Side-chain substitutions in an antibody Fv against a Boletus lectin domain

The target is a ricin B lectin domain-containing protein from Boletus.

Target sequence: MVNFPNIPAQGVQFRLRARDSEYVIYSRTQNDPLVWHYNGPPYNDQIFTLIYGTGPRLNLYAIKSVPNGRVLYSRYTAEPNVGNIGGDGTYNDNWFQFIQDDNDPNSFRIYSLASDSVLYSRTTQDPQFGNYTGAKYNDQLWHFEIVSGQ

Starting Fv, with heavy (H:) and light (L:) chains each numbered sequentially: VH: QVQLVQSGAEVKKPGSSVKVSCKASGGTLSRSKISWVRQAPGQGLEWMGGIVLIFDITNYAQKFQGRVTITADESTSTAYMELSSLRSEDTAVYYCARTKRYQPSYDSRTRIRKEIWGQGTTVTVSS VL: QSALTQPASVSASPGQSITISCTGTSSDILDREPVSWYQQHPGKAPKLLIFDDNKRPSGVSHRFSGSKSGNTASLTISGLQAEDEADYYCASLGPVLNIVFGTGTKVTVL

Folding the sequences together gives this model.
Amino acid sequence: MVNFPNIPAQGVQFRLRARDSEYVIYSRTQNDPLVWHYNGPPYNDQIFTLIYGTGPRLNLYAIKSVPNGRVLYSRYTAEPNVGNIGGDGTYNDNWFQFIQDDNDPNSFRIYSLASDSVLYSRTTQDPQFGNYTGAKYNDQLWHFEIVSGQ
Amino acid sequence: QVQLVQSGAEVKKPGSSVKVSCKASGGTLSRSKISWVRQAPGQGLEWMGGIVLIFDITNYAQKFQGRVTITADESTSTAYMELSSLRSEDTAVYYCARTKRYQPSYDSRTRIRKEIWGQGTTVTVSS
Amino acid sequence: QSALTQPASVSASPGQSITISCTGTSSDILDREPVSWYQQHPGKAPKLLIFDDNKRPSGVSHRFSGSKSGNTASLTISGLQAEDEADYYCASLGPVLNIVFGTGTKVTVL
């Protein structure tokens, strides 16, 4: 296991772009699904910052929407499996680890220990975005895309 | 059928260390989560820590941080828990458990959780 | 001290139903945290009965059911049988991704 080394500093704004699909994650407060992926013009609901975990949550991060302040969650059986909620990481399912890929050091998986799952984005079959517990696939690989003017 | 077979009982002196093994028989540990749970005589279950094998992520209970080390060797399908600086209150039965969560595919609505436990290893710490 | 409190013991006659409660010591610990239930016979390893509040693994009798309302989870054993005499533990994630077991409940079949 190798944590991804180039994690944005606190306060740095970024989009999460899937390596292969090139879609970005959005997080919004109306119109289901509240969290999904998108392949179109840039909008503010694609911009996040990190809340850094401390103490027992070292190397864990909450992923906070800049425009609305909600944090992402990942759940195993409860639906929606990926969504957002208020607070600054109140719940265990708000905390993610960014795991460097063994074969592509510039890419990472977004892993939730609480749901034992990674986020994915694909273009081939529905559902095109979500979480997954199972084998490693390339459509689970992401990049931080830093927002200019940071 | 997969079984977890743990190493045999141990009697240890205070200040020493113990390393308990947990071997998968009839299968592998790959893509599994291994947890270590202990139970002192007449007491409840106490989680010590675990390892997520696909990503090699360890997580330890705060109480054991600095004294416990959890490792795994996928080539031998064996997980290990080592507890150092033993005291009499570490006398317990130590269990390993393998949890495997499984979705057949991205589009599956089925969420499976299979869990098996080892038989337990009694560790007695006495002078 | 455990963050999950269970009654120390429950007893009933064969064929009856019992319910074992599991309550977080803080007001919202279990509200969003998935709860598991375990059965443990004397001298044996625990066995998973329920995960994610109300899901049964394959091979677990339909006599066992789980539910959760707010900060309290419940395990119900219907049609109580002699082999149900055991200790029962709830479990969930604690506030820092640690696993917490409940205090345990001894079930006696009369």
């Amino acid at each position: 296991m190798v944590n991804f080394p180039n994690i944005p500093a606190q306060g740095v704004q970024f989009r999460l772009r899937a390596r292969d699909s090139e879609y970005v994650i959005y997080s919004r407060t109306q119109n289901d699904p509240l969290v999904w992926h998108y392949n179109g013009p840039p909008y503010n609901d694609q911009i996040f910052t990190l809340i850094y975990g401390t103490g027992p949550r070292l190397n864990l991060y909450a992923i906070k929407s800049v425009p609305n302040g909600r944090v992402l969650y990942s759940r195993y059986t409860a639906e929606p499996n990926v969504g957002n909620i208020g607070g600054d990481g109140t719940y265990n399912d708000n905390w993610f680890q960014f795991i460097q890929d063994d074969n592509d050091p510039n890419s990472f998986r977004i892993y939730s220990l609480a749901s034992d799952s990674v986020l994915y984005s694909r273009t081939t079959q529905d559902p095109q975005f979500g979480n997954y517990t199972g084998a490693k696939y390339n459509d689970q690989l992401w990049h931080f895309e830093i927002v200019s003017g940071q | 059928q997969v079984q977890l077979v743990q190493s045999g009982a141990e009697v240890k002196k205070p200040g020493s260390s113990v390393k308990v093994s947990c071997k998968a028989s009839g299968g592998t540990l790959s893509r599994s989560k291994i947890s270590w749970v202990r139970q002192a005589p007449g007491q409840g279950l106490e989680w010590m820590g675990g390892i997520v094998l696909i990503f090699d992520i360890t997580n330890y209970a705060q109480k054991f941080q600095g004294r416990v080390t959890i490792t795994a060797d996928e080539s031998t399908s064996t997980a290990y828990m080592e507890l150092s600086s033993l005291r009499s209150e570490d006398t317990a039965v130590y269990y390993c458990a393998r949890t495997k969560r499984y979705q057949p595919s991205y589009d599956s609505r089925t969420r499976i959780r299979k869990e098996i436990w080892g038989q337990g290893t009694t560790v007695t710490v006495s002078s | 001290q455990s963050a999950l409190t269970q009654p120390a013991s429950v007893s009933a006659s064969p064929g009856q139903s019992i319910t074992i409660s599991c309550t977080g010591t803080s007001s919202d610990i279990l509200d969003r945290e998935p709860v598991s239930w375990y059965q443990q016979h004397p001298g044996k390893a625990p066995k998973l009965l329920i995960f994610d509040d109300n899901k049964r693994p394959s091979g677990v009798s339909h006599r066992f059911s789980g539910s959760k309302s707010g900060n309290t989870a419940s395990l119900t054993i219907s049609g109580l049988q002699a082999e149900d005499e055991a200790d029962y533990y709830c479990a969930s994630l604690g506030p820092v991704l640690n696993i917490v077991f409940g205090t345990g409940t001894k079930v006696t079949v009369l």

All structures and effects described here come from a prediction model rather than from measurement, and real binding may differ.

The first variant is H:F55->Y + H:R101->H. In the starting design, the initial reference, H:F55 of CDR-H2 lies against target residues I99, R109, Y111, V118 and K136 (target residues carry no prefix), and H:R101 of CDR-H3 against Y76. Predicted affinity for the target rises. The tyrosine keeps the same neighbours, while the histidine retains Y76, reaches T133 and hydrogen-bonds to D116. That bond may explain the gain, although neither substitution is tested alone. This variant becomes the reference.

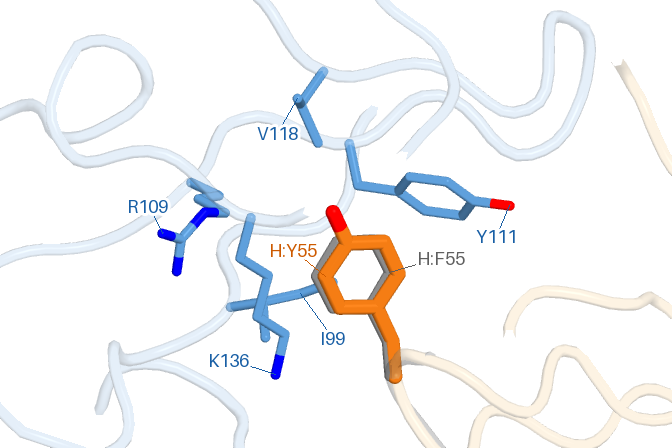
H:F55->Y beside I99, R109, Y111, V118 and K136, with the old side chain gray, the new one orange and target residues blue. Only one of the repeated predictions is pictured each time, with dashes for its possible hydrogen bonds; a bond that most other predictions lack is treated as absent in the text.

In H:Y106->W + L:K55->P, the original CDR-H3 tyrosine sits among Y120, R122, Y132 and Y137 and hydrogen-bonds to D139 and Q140; the lysine only grazes T77. After these substitutions, the binder is predicted to hold the target about as tightly as the reference, which stays. Tryptophan keeps only R122, and proline remains marginal. The contacts do not explain why so much is lost at no apparent cost.

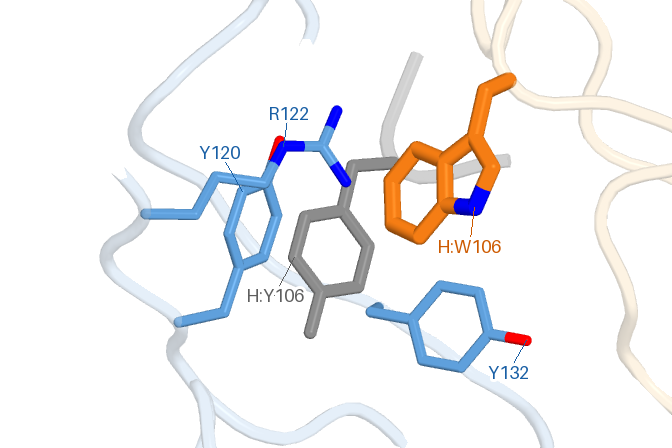
H:Y106->W near Y120, R122 and Y132, with the old binder laid onto the new pose.

H:Y55->L replaces the ring lying against I99, R109, Y111, V118 and K136 with a branched aliphatic group. The predicted outcome is a large loss relative to the reference. Leucine reaches only I99 and Y111, which suggests that hydrophobicity is insufficient and that this patch needs the breadth of an aromatic ring.

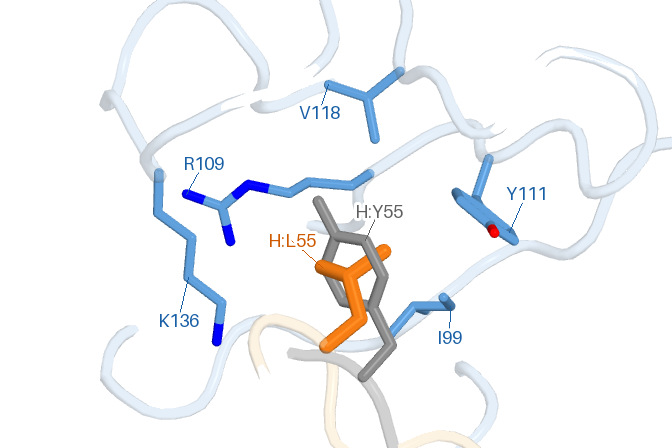
H:Y55->L with I99, R109, Y111, V118 and K136.

H:N59->V alters a CDR-H2 asparagine that just brushes L113. The variant engages the target more strongly than the reference in the model. Valine settles against L113, plausibly because a nonpolar side chain suits a leucine neighbour better than an amide does. Elsewhere, H:K33 gains a salt bridge to D116 and H:Q103 gains backbone hydrogen bonds, while H:S108 and H:R111 lose hydrogen bonds. The valine joins the reference.

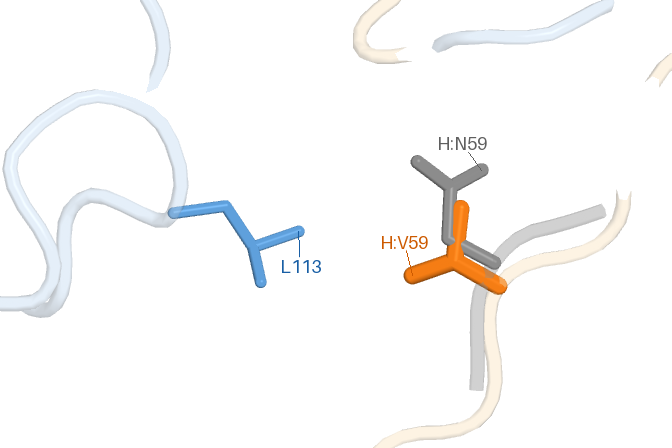
H:N59->V next to L113.

H:Y55->P removes the ring from the patch around I99 and Y111 and constrains the backbone. Once proline is in the sequence, affinity is expected to be much lower. It meets M1 and V2 instead, and the adjacent H:I54 loses its packing and backbone hydrogen bond with K136. The loop appears to be displaced.

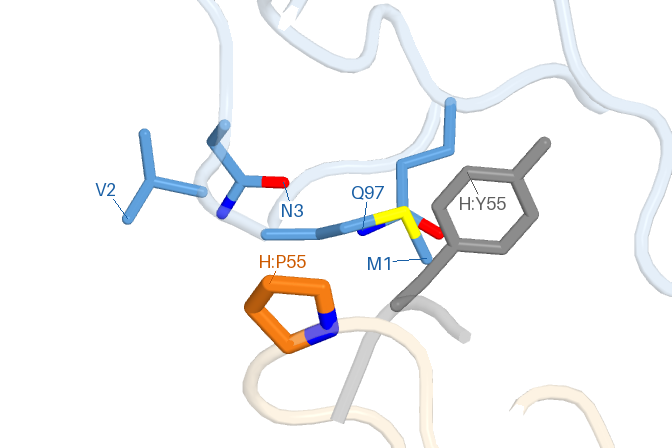
H:Y55->P near M1, V2, N3 and Q97, with the old binder superposed on the new pose.

H:I54->L changes the branching of a residue that rests on K136 and bonds to it through the backbone. Predicted affinity stays level, and the reference is kept. Leucine preserves both interactions, as is reasonable for a main-chain bond and a side chain of equal size.

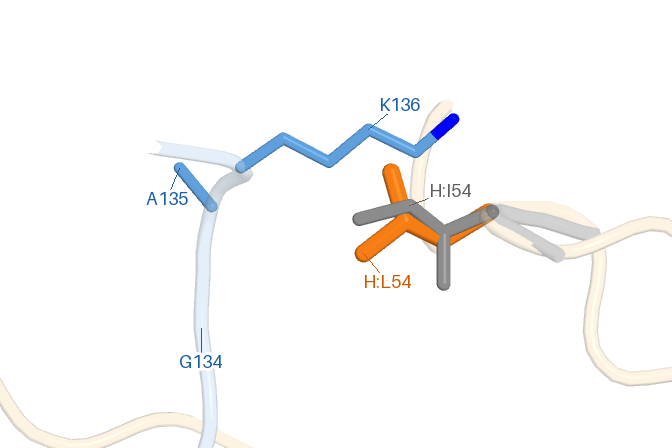
H:I54->L alongside G134, A135 and K136.

In H:D107->P + L:L93->Y, the CDR-H3 aspartate originally skims D126 and P127, and the CDR-L3 leucine lies against A114. The modelled binder holds the target more loosely than the reference does. Proline contacts Y120 and R122, but H:Y106 loses R122 and its bond to Q140, and L:Y93 scarcely meets the target. Either a distorted CDR-H3 or a poorly fitting tyrosine could be responsible.

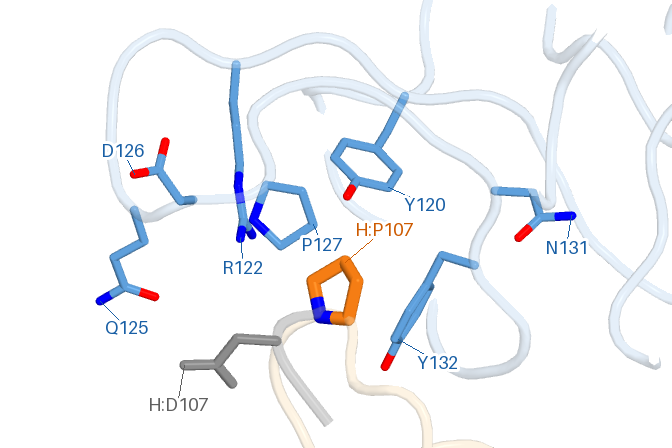
H:D107->P among Y120, R122, D126 and P127.

H:Y55->R + H:Y106->F changes both the tyrosine covering the I99 patch and the one bonded to D139 and Q140. Against the reference, the computed result is a large loss. Arginine keeps I99 and Y111 and bonds to Q97, but leaves R109, V118 and K136, and H:I54 also releases K136. Phenylalanine, lacking a hydroxyl, forfeits the bonds to D139 and Q140. Both may contribute, and a positive charge is probably unwelcome beside R109 and K136.

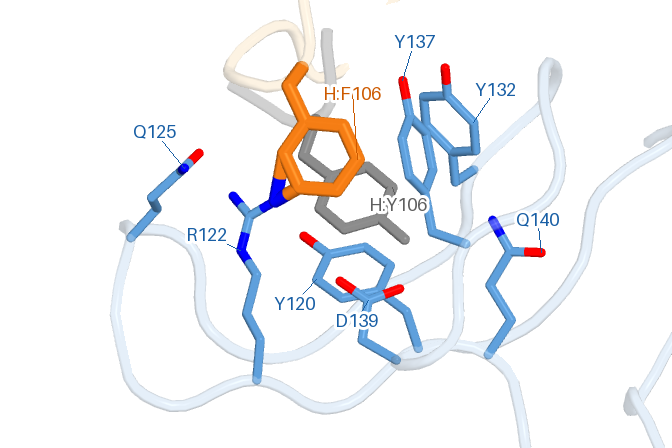
H:Y106->F with R122, Y132, Y137, D139 and Q140.

H:Y55->R + L:R32->P pairs the same replacement of the CDR-H2 ring with removal of a CDR-L1 arginine that touches Y91 and forms a salt bridge with D93, close to the like charge of R75. The variant is predicted to engage the target far less strongly than the reference. H:R55 retains only Y111, and H:I54 again loses K136. Proline gives up the salt bridge but contacts R75 and Y91 and makes a backbone hydrogen bond to T77. The substitution shared with the previous variant points to H:R55 as a likely cause.

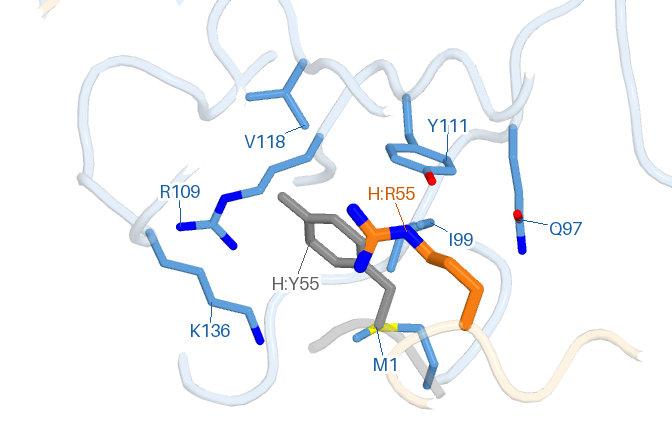
H:Y55->R facing I99, R109, Y111, V118 and K136.

H:K33->Y + H:Y106->W replaces the CDR-H1 lysine paired with D116 and the tyrosine bonded to D139 and Q140. With both in place, expected affinity is much lower. H:Y33 finds no steady contact, tryptophan keeps only R122, and the salt bridge from L:R32 to D93 disappears. Since the tryptophan is tolerated in an earlier background, loss of the lysine is the likelier cause, though it is not isolated.

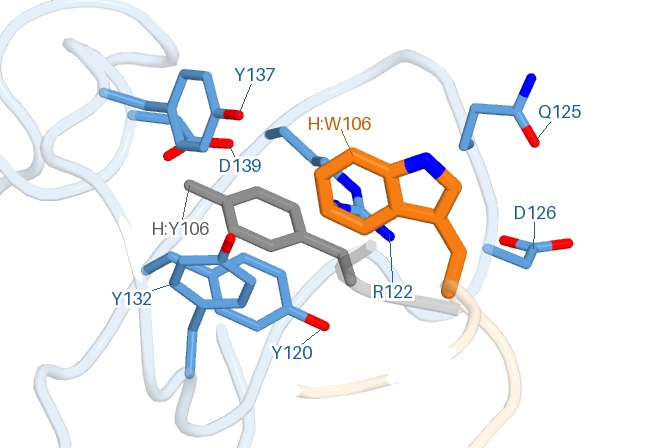
H:Y106->W beside Y120, R122, Y132, Y137 and D139.

H:Y106->Q + L:G94->Y alters that same CDR-H3 tyrosine and a CDR-L3 glycine whose backbone bonds to N92. Computed affinity stays level, so the reference stands. Glutamine still contacts Y132 and Y137 and bonds to D139, apparently doing part of the tyrosine's work. L:Y94 loses the bond to N92, but the backbone of L:L93 gains one, which may compensate.

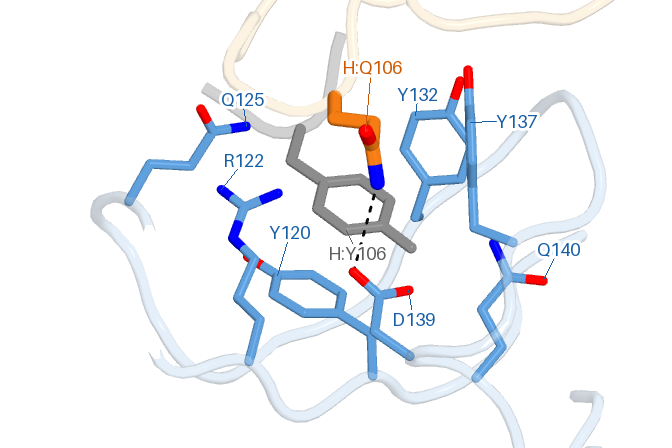
H:Y106->Q near Y132, Y137, D139 and Q140.

H:T110->S trims a methyl group from a CDR-H3 residue with no lasting target contact. Afterwards the binder is predicted to hold on about as tightly as the reference, which is retained. Serine only grazes Y76, so the methyl probably matters little to recognition.

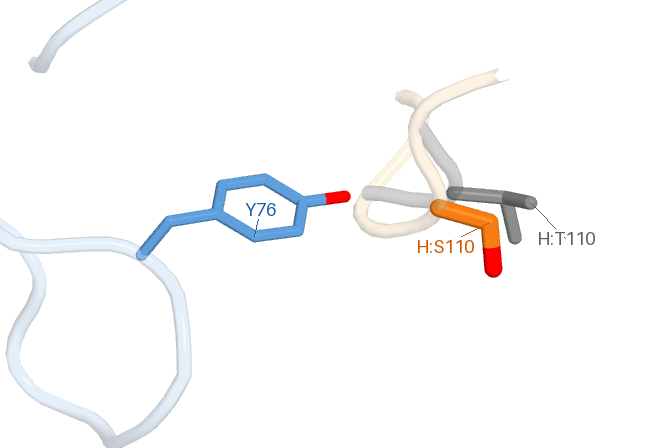
H:T110->S close to Y76.

In H:R31->E + L:F51->Y, the CDR-H1 arginine originally brushes A135, and the framework phenylalanine has no steady contact with the target. The predicted outcome relative to the reference is a gain. Neither new residue touches the target consistently, so the contacts offer no explanation; a longer-range effect of the charge reversal is only a possibility. Both substitutions enter the reference.

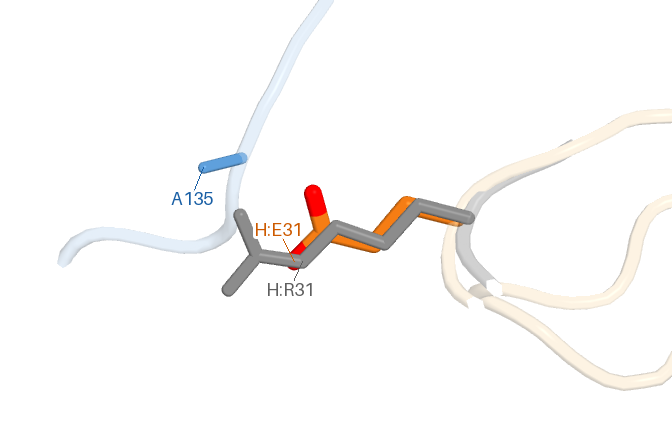
H:R31->E in the vicinity of A135.

H:Y55->L + H:Y106->W replaces the tyrosines at the I99 patch and beside D139. The modelled variant engages the target far less strongly than the reference. Leucine again reaches only I99 and Y111, while tryptophan lies against R122, Q125 and D126 without the tyrosine's hydrogen bonds. The leucine, damaging on its own, is probably enough to account for the result.

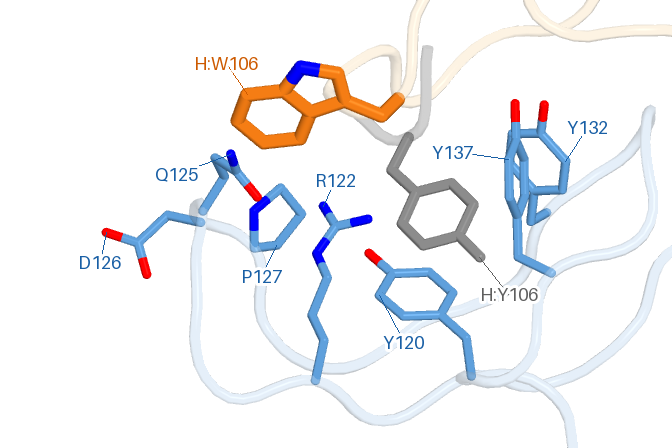
H:Y106->W with R122, Q125, D126, Y132 and Y137.

H:D56->A + L:L93->P changes a CDR-H2 aspartate that packs against and hydrogen-bonds to M1, and the leucine now touching N92 and A114. Once these are in the sequence, predicted affinity is much lower. Alanine hardly meets M1, proline hardly meets N92, and the salt bridge from H:K33 to D116 is lost. Either loop, or both, may bear the cost.

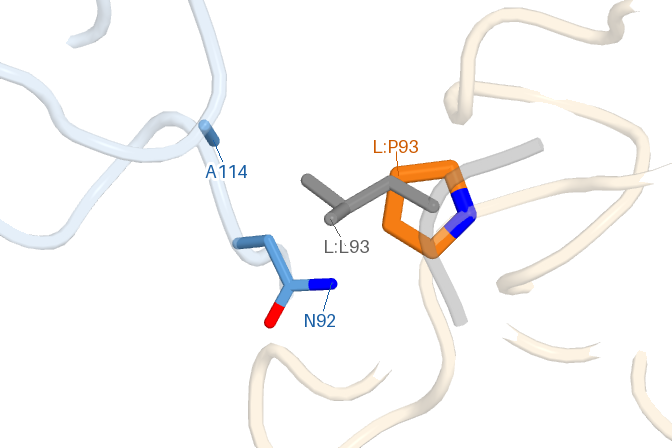
L:L93->P beside N92 and A114.

H:I54->L + L:D52->S alters the isoleucine resting on A135 and K136 and a CDR-L2 aspartate that contacts and hydrogen-bonds to Y76. Predicted affinity stays level, leaving the reference unchanged. Leucine keeps its hold on K136. Serine loses the bond to Y76, but L:P34 now lies against that ring, perhaps offsetting the loss.

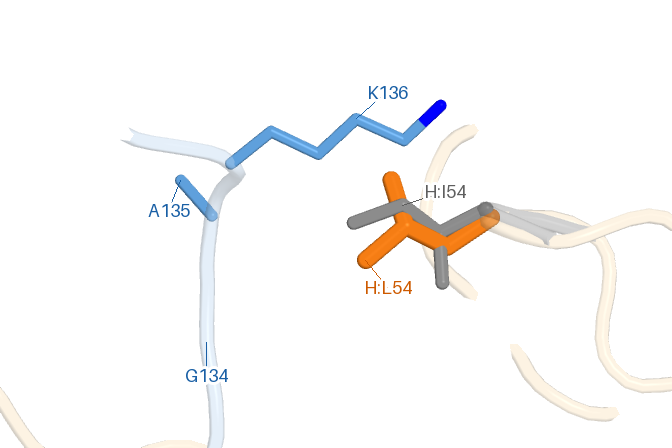
H:I54->L next to G134, A135 and K136.

The best design overall carries H:R31->E + H:F55->Y + H:N59->V + H:R101->H + L:F51->Y. It is predicted to bind far better than the starting Fv, and its interface is modelled with confidence.

Final sequence: VH: QVQLVQSGAEVKKPGSSVKVSCKASGGTLSESKISWVRQAPGQGLEWMGGIVLIYDITVYAQKFQGRVTITADESTSTAYMELSSLRSEDTAVYYCARTKHYQPSYDSRTRIRKEIWGQGTTVTVSS VL: QSALTQPASVSASPGQSITISCTGTSSDILDREPVSWYQQHPGKAPKLLIYDDNKRPSGVSHRFSGSKSGNTASLTISGLQAEDEADYYCASLGPVLNIVFGTGTKVTVL

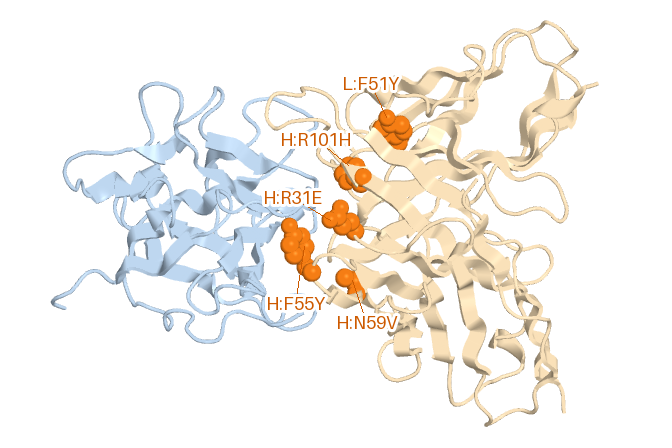
The whole final complex, with the target pale blue, the binder pale orange and side chains that differ from the start as orange spheres.

The predictions most clearly favor an aromatic ring at H:55, spanning I99, R109, Y111, V118 and K136. Nearby, they favor isoleucine or leucine at H:54 with its backbone bonded to K136, and a nonpolar valine at H:59 against L113. On evidence from paired substitutions, they also favor lysine at H:33 and histidine at H:101 as partners for D116, aspartate at H:56 against M1, and leucine at L:93 beside N92 and A114. H:E31 and L:Y51 are favored together for reasons the contacts leave open. Tyrosine at H:106 makes extensive contacts, yet variants with glutamine or tryptophan there can match its predicted affinity.

The substitutions to avoid are leucine, proline and arginine at H:55, since every variant containing one has a large predicted loss. With less certainty about the individual causes, the predictions also disfavor tyrosine at H:33, alanine at H:56, proline at H:107, and tyrosine or proline at L:93.